Engineer: A lysine on one of the target's helices stands out in this site. The target is a tetratricopeptide repeat protein from Clostridium, possibly just one domain, and the binder is a nanobody, numbered sequentially rather than by an antibody scheme.

Target: MFEIIERDLEDILKEKIKSCNFAIENIDSLESIKHMDKVYLSRAQFRLTLIKEFNYDDTYEEVLKDVEEALKINPNNLNGQKLKVEVEELLKNS

Starting nanobody: QVQLVESGGGLVQVGGSLRLSCVVSGSISRNYDIGWYRQAPGKRREMVADISQFGFPIYAGSVKGRFTISRDNAKKTSYLQMNNVKPEDTGVYYCRLDSGKGYWGQGTQVTVSS

Predicted structure:
């Protein structure tokens, strides 16, 4: 059961990242620039989960770049600030 | 202990609307994604929509423009608004929560009749 659940989550995360990629690649046609901080943070968290739980080759630097893009859009995003601290800690220990 | 309870399923006519709810109970932070999946008889369970912990929604192509996912973190509830339903939307709709582990609800039946 866990194997099925774990494999489902991995596939789900990959599909979610594709949706984030599409939104980021089409940013000029999006309704609100405010929502783009959420897109970058979502991609950062999906990538981070793939690295930590599924041993993916993405780097913590790539995750940090997404968090930093989110904070450029909305510096007051508390979730972004918290995620930045977490990723910086992981980089320091890698 | 995390539990998910779906409600709002039932019979709906083609072109009609229906709203599903998923209530999350138990000891959990807001650091979870929550989504809606459906399974028709004889078919695999498929993702319908997901909303990230940050509020970014994702939709399957087959429902984009017709369905809307939302979440109310204060009520620990996700909603799936189903508009302009089609016969192929018939199935059991499951709520799923992802927080490092996946949790499933028991499902709610949606039947689209012509």
């Amino acid at each position: 059961m866990f194997e099925i659940i774990e494999r489902d989550l991995e596939d789900i995360l990959k599909e979610k990242i594709k949706s984030c990629n599409f939104a980021i690649e089409n940013i000029d046609s999006l309704e609100s620039i405010k929502h783009m901080d959420k897109v970058y943070l979502s991609r950062a968290q999906f990538r981070l989960t793939l690295i930590k739980e599924f041993n993916y080759d993405d780097t913590y630097e790539e995750v940090l770049k997404d968090v930093e893009e989110a904070l450029k859009i909305n510096p007051n995003n508390l979730n972004g600030q918290k995620l930045k601290v977490e990723v910086e800690e992981l980089l320091k220990n890698s | 202990q995390v539990q998910l309870v779906e409600s709002g399923g039932g019979l709906v006519q083609v072109g009609g609307s229906l709203r599903l709810s998923c209530v999350v109970s138990g000891s959990i932070s807001r650091n979870y994604d929550i989504g809606w999946y459906r399974q028709a008889p004889g078919k695999r369970r498929e993702m319908v929509a997901d909303i990230s912990q940050f509020g970014f929604p994702i939709y399957a192509g087959s429902v984009k423009g017709r369905f809307t996912i939302s979440r109310d973190n204060a009520k620990k509830t996700s909603y799936l608004q189903m508009n302009n339903v089609k016969p192929e939307d018939t199935g059991v709709y499951y709520c799923r929560l992802d927080s490092g582990k996946g949790y499933w609800g028991q499902g709610t039946q949606v039947t689209v009749s012509s």

Analyst: That lysine is K16, which forms salt bridges with binder D33 and D50. Every structure and binding effect here is computed, not measured.

Engineer: The first round is G55->D + P57->L, in CDR2. G55 grazes target K38, and P57 has no lasting contact.

Analyst: Predicted affinity increases greatly, so this becomes the parent sequence. D55 rests against K38, perhaps favored by its opposite charge, while L57 stays unengaged. Binder M47 gains target E15 and K16, and W104 gains I12. Neither swap can take sole credit.

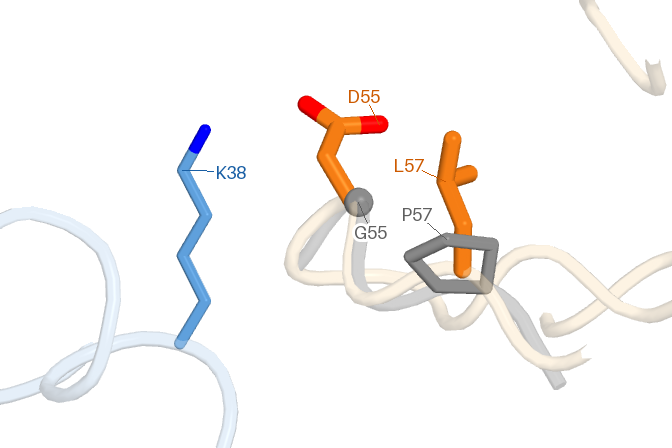
G55->D + P57->L near target K38, with old side chains gray, new ones orange and target residues blue. The close-ups each come from a single predicted structure, whose polar contacts are dashed; the text goes by what most predictions agree on, which may be fewer bonds.

Engineer: What about Q53->N + I58->Y? In CDR2, Q53 brushes target Q45, while I58 lies against K16 and S19.

Analyst: That is expected to hurt badly. No reliable binding arrangement emerges. Tyrosine may be too bulky there, but the swaps aren't separated.

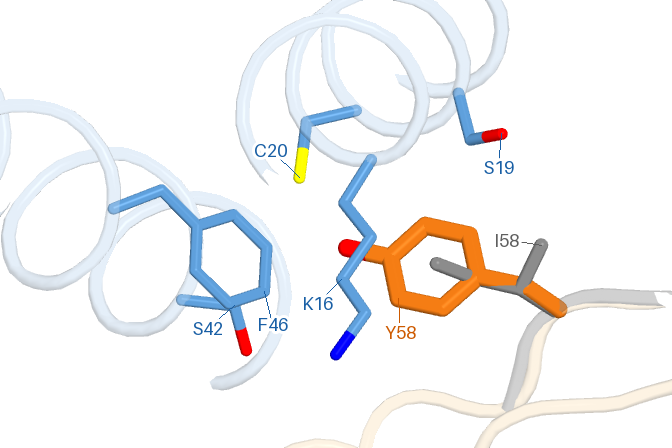
I58->Y overlaid on the parent's pose, near target K16, S19 and C20.

Engineer: Take F56->L + D98->F. F56 covers target S19, C20, A23, K38, V39 and S42. D98, in CDR3, touches L9 and pairs with K16.

Analyst: Predicted affinity decreases. The binder shifts, L56 keeps only K38 and V39, and F98 meets L9 and T49. With that salt bridge gone, binder R96 sits near K16, so repulsion may contribute.

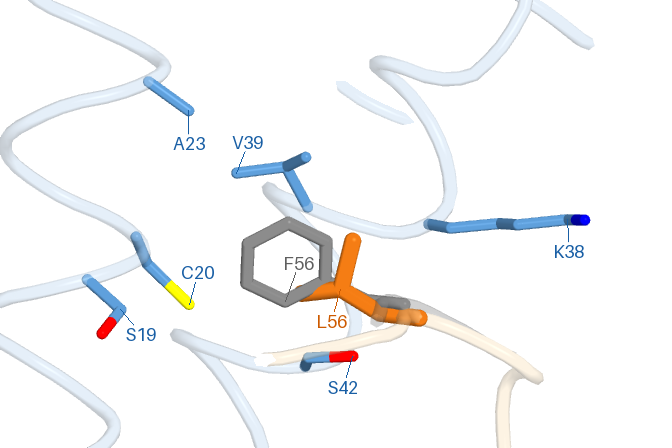
F56->L beside target C20, K38, V39 and S42.

Engineer: And S52->V alone? This CDR2 serine hydrogen-bonds to target S42.

Analyst: A large decrease in predicted affinity follows, with no trustworthy pose. Valine has no hydroxyl, which probably costs that bond.

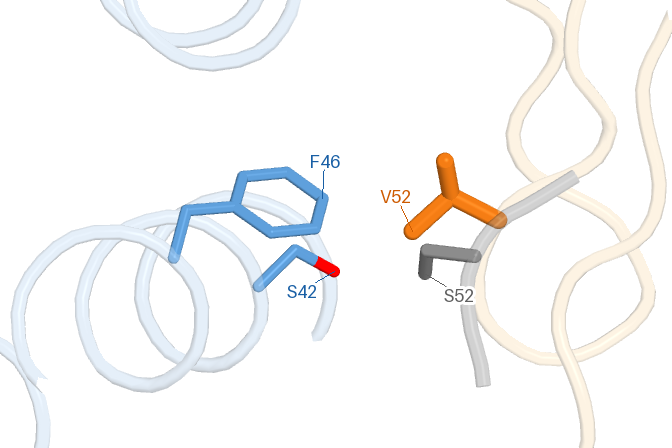
S52->V near target S42 and F46.

Engineer: How about S52->G, at that same contact with S42?

Analyst: It too is expected to hurt severely, and the binder's placement is uncertain. Glycine adds no bulk, so crowding cannot explain both results. The missing hydroxyl could.

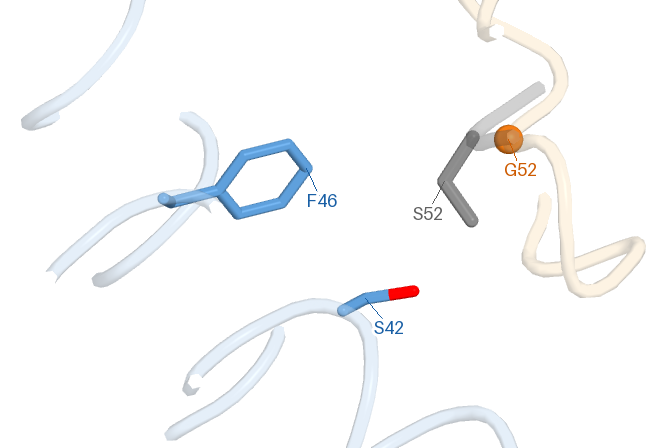
S52->G near target S42 and F46.

Engineer: Consider S52->F + G100->L. S52 bonds to S42, and G100, in CDR3, skims target L9 and E53.

Analyst: Predicted affinity decreases sharply, without a convincing complex. That fits a need for the hydroxyl, though the ring's size or L100 could also matter.

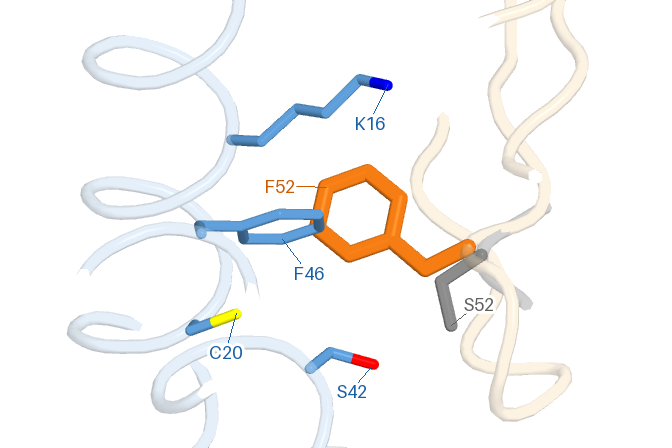
S52->F overlaid on the parent's pose, near target S42 and F46.

Engineer: What of D55->G + F56->L? D55 leans on target K38, and F56 spans the patch around C20 and V39.

Analyst: Predicted affinity is about unchanged, so the parent sequence stays. G55 hardly reaches K38, and L56 holds K38, V39 and S42. Unless the swaps offset each other, neither the aspartate nor the ring is essential, which casts suspicion on D98->F earlier.

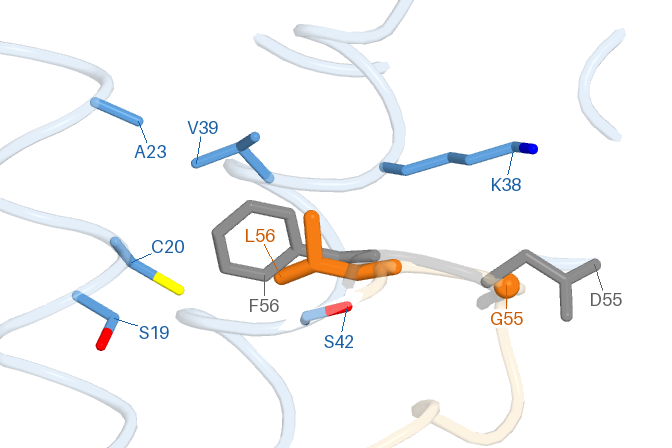
D55->G + F56->L beside target K38, V39 and S42.

Engineer: Then D98->E, where the aspartate touches target L9 and pairs with K16?

Analyst: It is expected to make little difference and isn't kept. The binder moves, E98 has no stable partner, and binder R96 and W104 leave I12. New links may compensate: binder N31 to target N79, Y37 to K16, and R44 to D8.

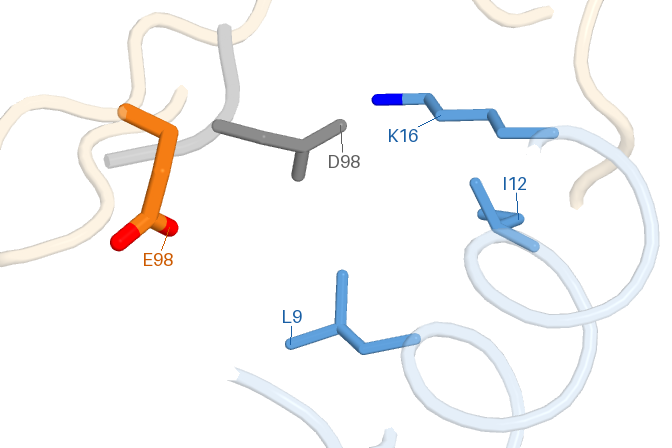
D98->E near target L9, I12 and K16.

Engineer: Now R30->S + S52->T. R30, in CDR1, has no persistent contact, and S52 bonds to target S42.

Analyst: This is expected to help, and both swaps enter the parent sequence. T52 keeps the hydrogen bond and packs against S42 and F46. Threonine resembles valine in shape but has a hydroxyl, which supports that group's importance. Its methyl plausibly adds packing, though S30, still unengaged, might contribute.

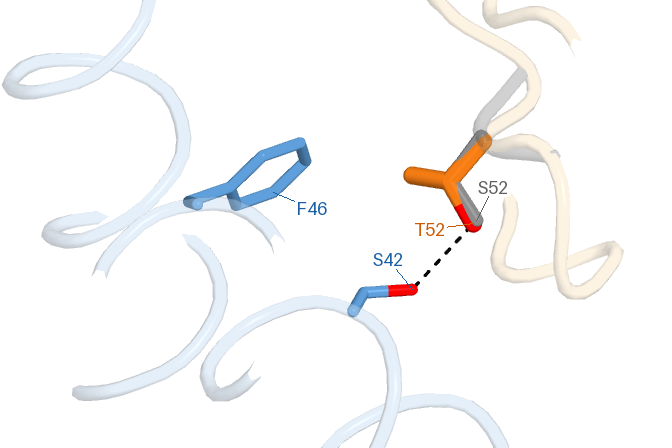
S52->T beside target S42 and F46.

Engineer: How does F54->I + K101->Y fare? F54, in CDR2, sits against target L41, S42, Q45 and N79. K101, in CDR3, just brushes L9.

Analyst: Predicted affinity decreases steeply, and no dependable pose remains. Isoleucine may not cover the surface that the flat ring does, but Y101 could share the blame.

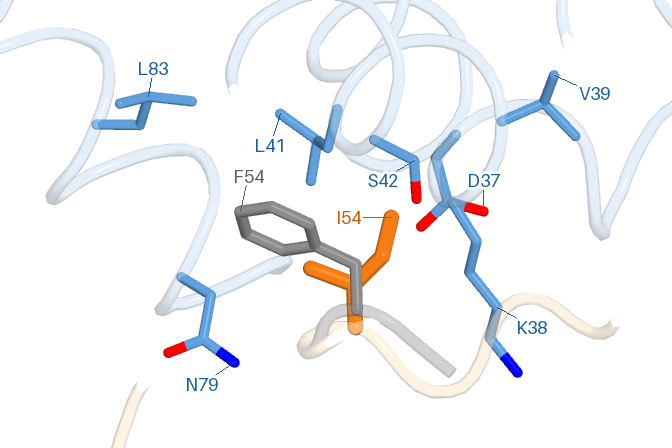
F54->I overlaid on the parent's pose, near target L41, S42 and N79.

Engineer: What about F56->A? The ring currently touches target C20, K38 and V39.

Analyst: Predicted affinity increases, and A56 joins the parent sequence. It still touches K38 and V39. Binder M47 gains a backbone hydrogen bond to E15 and contact with S19, and I58 reaches C20, although D55 leaves K38. Less bulk may let the neighbors settle closer.

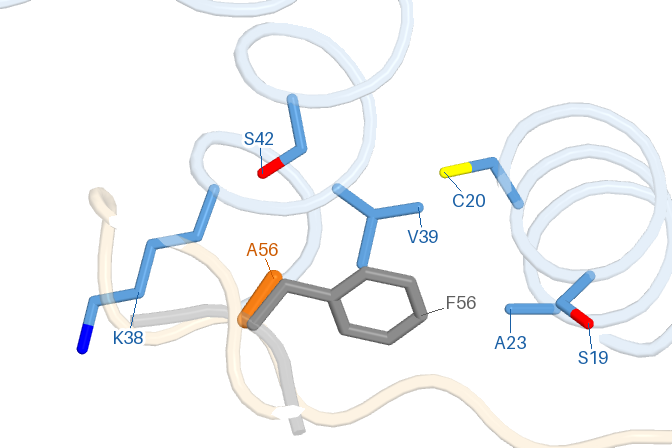
F56->A beside target C20, K38 and V39.

Engineer: Take D33->H + A56->Y. D33, in CDR1, pairs with target K16, and A56 touches K38 and V39.

Analyst: Together they are expected to hurt considerably. H33 meets F46 instead of K16, Y56 adds C20 and S42, and the binder shifts, pulling M47 off E15 and S19. Lost charge pairing and restored bulk are both plausible causes.

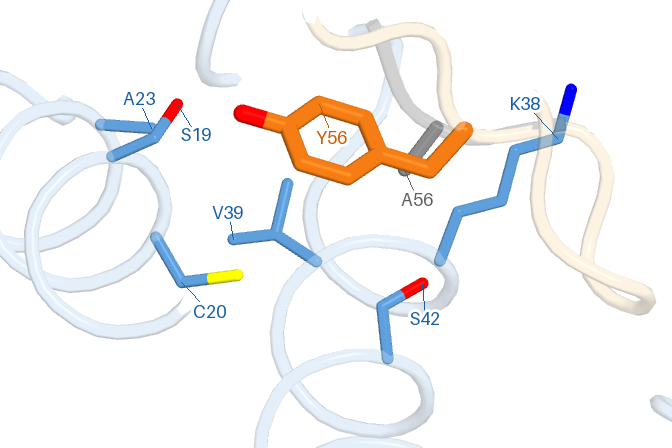
A56->Y beside target C20, K38, V39 and S42.

Engineer: And I58->F + D98->E? I58 contacts target K16, S19 and C20, and D98 pairs with K16.

Analyst: The result is a decrease in predicted affinity. E98 keeps the salt bridge, but F58 trades K16 for V39, and the shifted binder loses M47's hold on E15 and K16. The ring is the likelier cause, since D98->E alone is neutral in an earlier parent sequence.

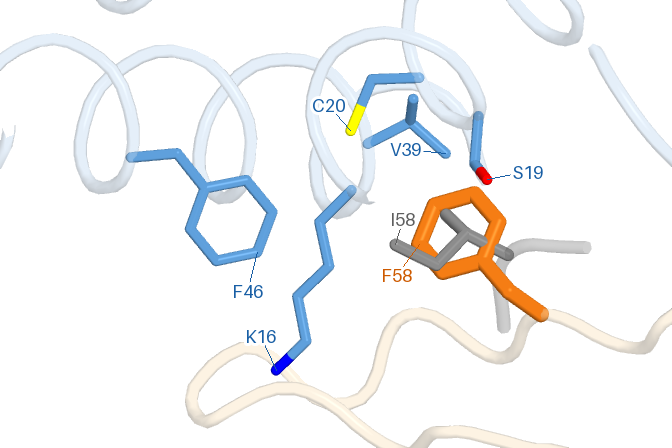
I58->F among target K16, S19, C20 and V39.

Engineer: Consider D33->Q + A56->E. Again, D33 pairs with target K16, and A56 meets K38 and V39.

Analyst: Predicted affinity decreases a great deal. Q33 scarcely reaches K16, E56 touches K38 and V39 without a salt bridge, and binder M47 and I58 lose S19. Neutral glutamine probably cannot replace the acid, and glutamate may crowd position 56.

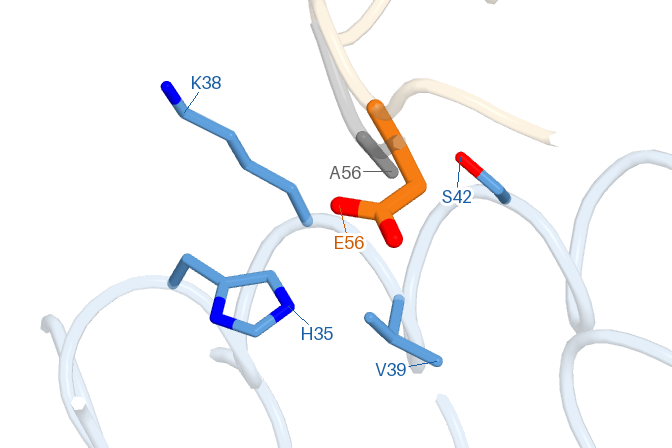
A56->E near target K38, V39 and S42.

Engineer: What about D50->E + I58->L? D50, in CDR2, packs and pairs with target K16, while I58 touches K16, S19 and C20.

Analyst: Predicted affinity holds roughly level, and the parent sequence stands. E50 preserves the salt bridge, and L58 exchanges K16 for V39. Binder K64 pairs with target D28, while Y59 loses its backbone bond to S19. Retaining charge and aliphatic character seems sufficient.

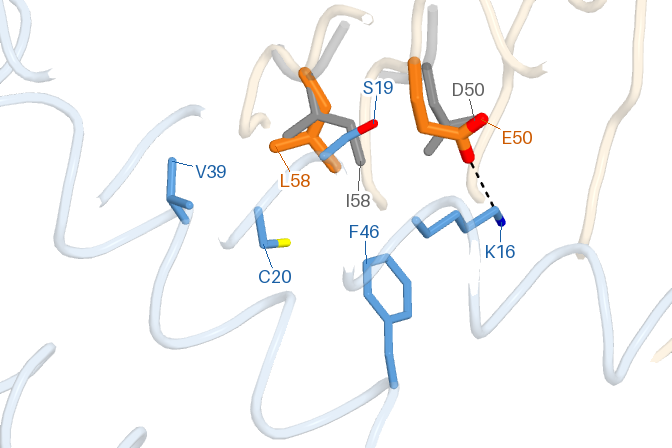
D50->E + I58->L near target K16, S19, C20 and V39.

Engineer: And D33->G + D98->R? Both aspartates pair with target K16.

Analyst: That is expected to hurt. G33 loses contact, R98 only grazes L9, and binder R96 lies close to K16. Replacing negative charge with positive around a lysine is the likely cost.

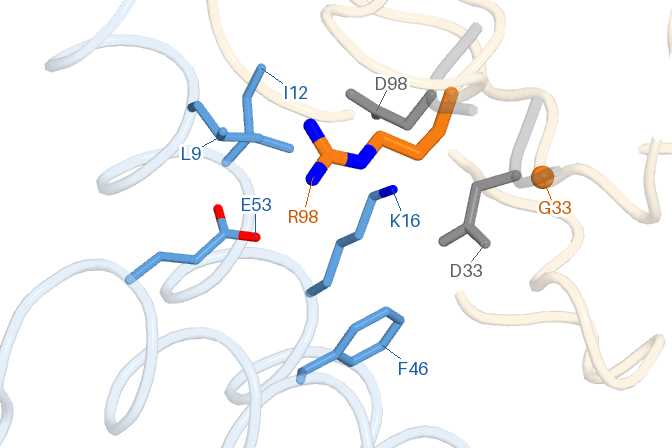
D33->G + D98->R near target L9, I12 and K16.

Engineer: Which design comes out best, and what does this target want?

Analyst: The best carries R30->S + S52->T + G55->D + F56->A + P57->L, with a confidently modelled interface and predicted affinity far above the start.

Final nanobody: QVQLVESGGGLVQVGGSLRLSCVVSGSISSNYDIGWYRQAPGKRREMVADITQFDALIYAGSVKGRFTISRDNAKKTSYLQMNNVKPEDTGVYYCRLDSGKGYWGQGTQVTVSS

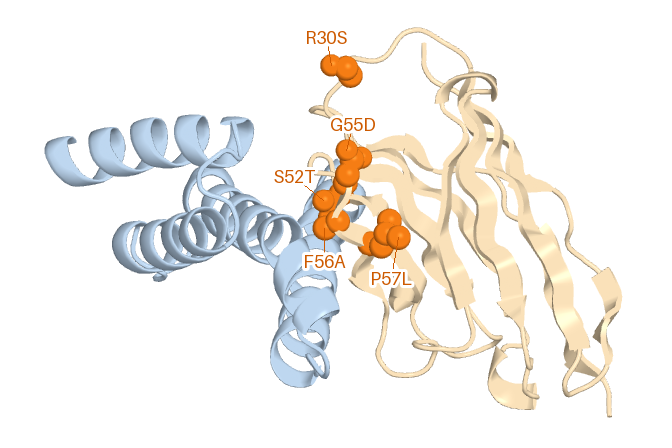
The final complex, with the target pale blue, the binder pale orange and side chains that differ from the start as orange spheres.

Analyst: The predictions favor acids at binder positions 33, 50 and 98 around target K16, with glutamate apparently tolerated at 50 and 98. Position 52 wants a small hydroxyl side chain for target S42, with threonine also reaching F46. Alanine suits 56, and an aliphatic residue suits 58. F54 is worth retaining against target L41, Q45 and N79, though its role is never isolated.

The framework contributes too: binder Y37 and W104 join CDR3's R96 on target I12, M47 lies along E15, K16 and S19, and R44 pairs with D11. The predictions argue against losing the hydroxyl at 52 and, less certainly because those swaps come in pairs, against removing acids near K16 or putting rings at 58. Bulk at 56 also looks best avoided.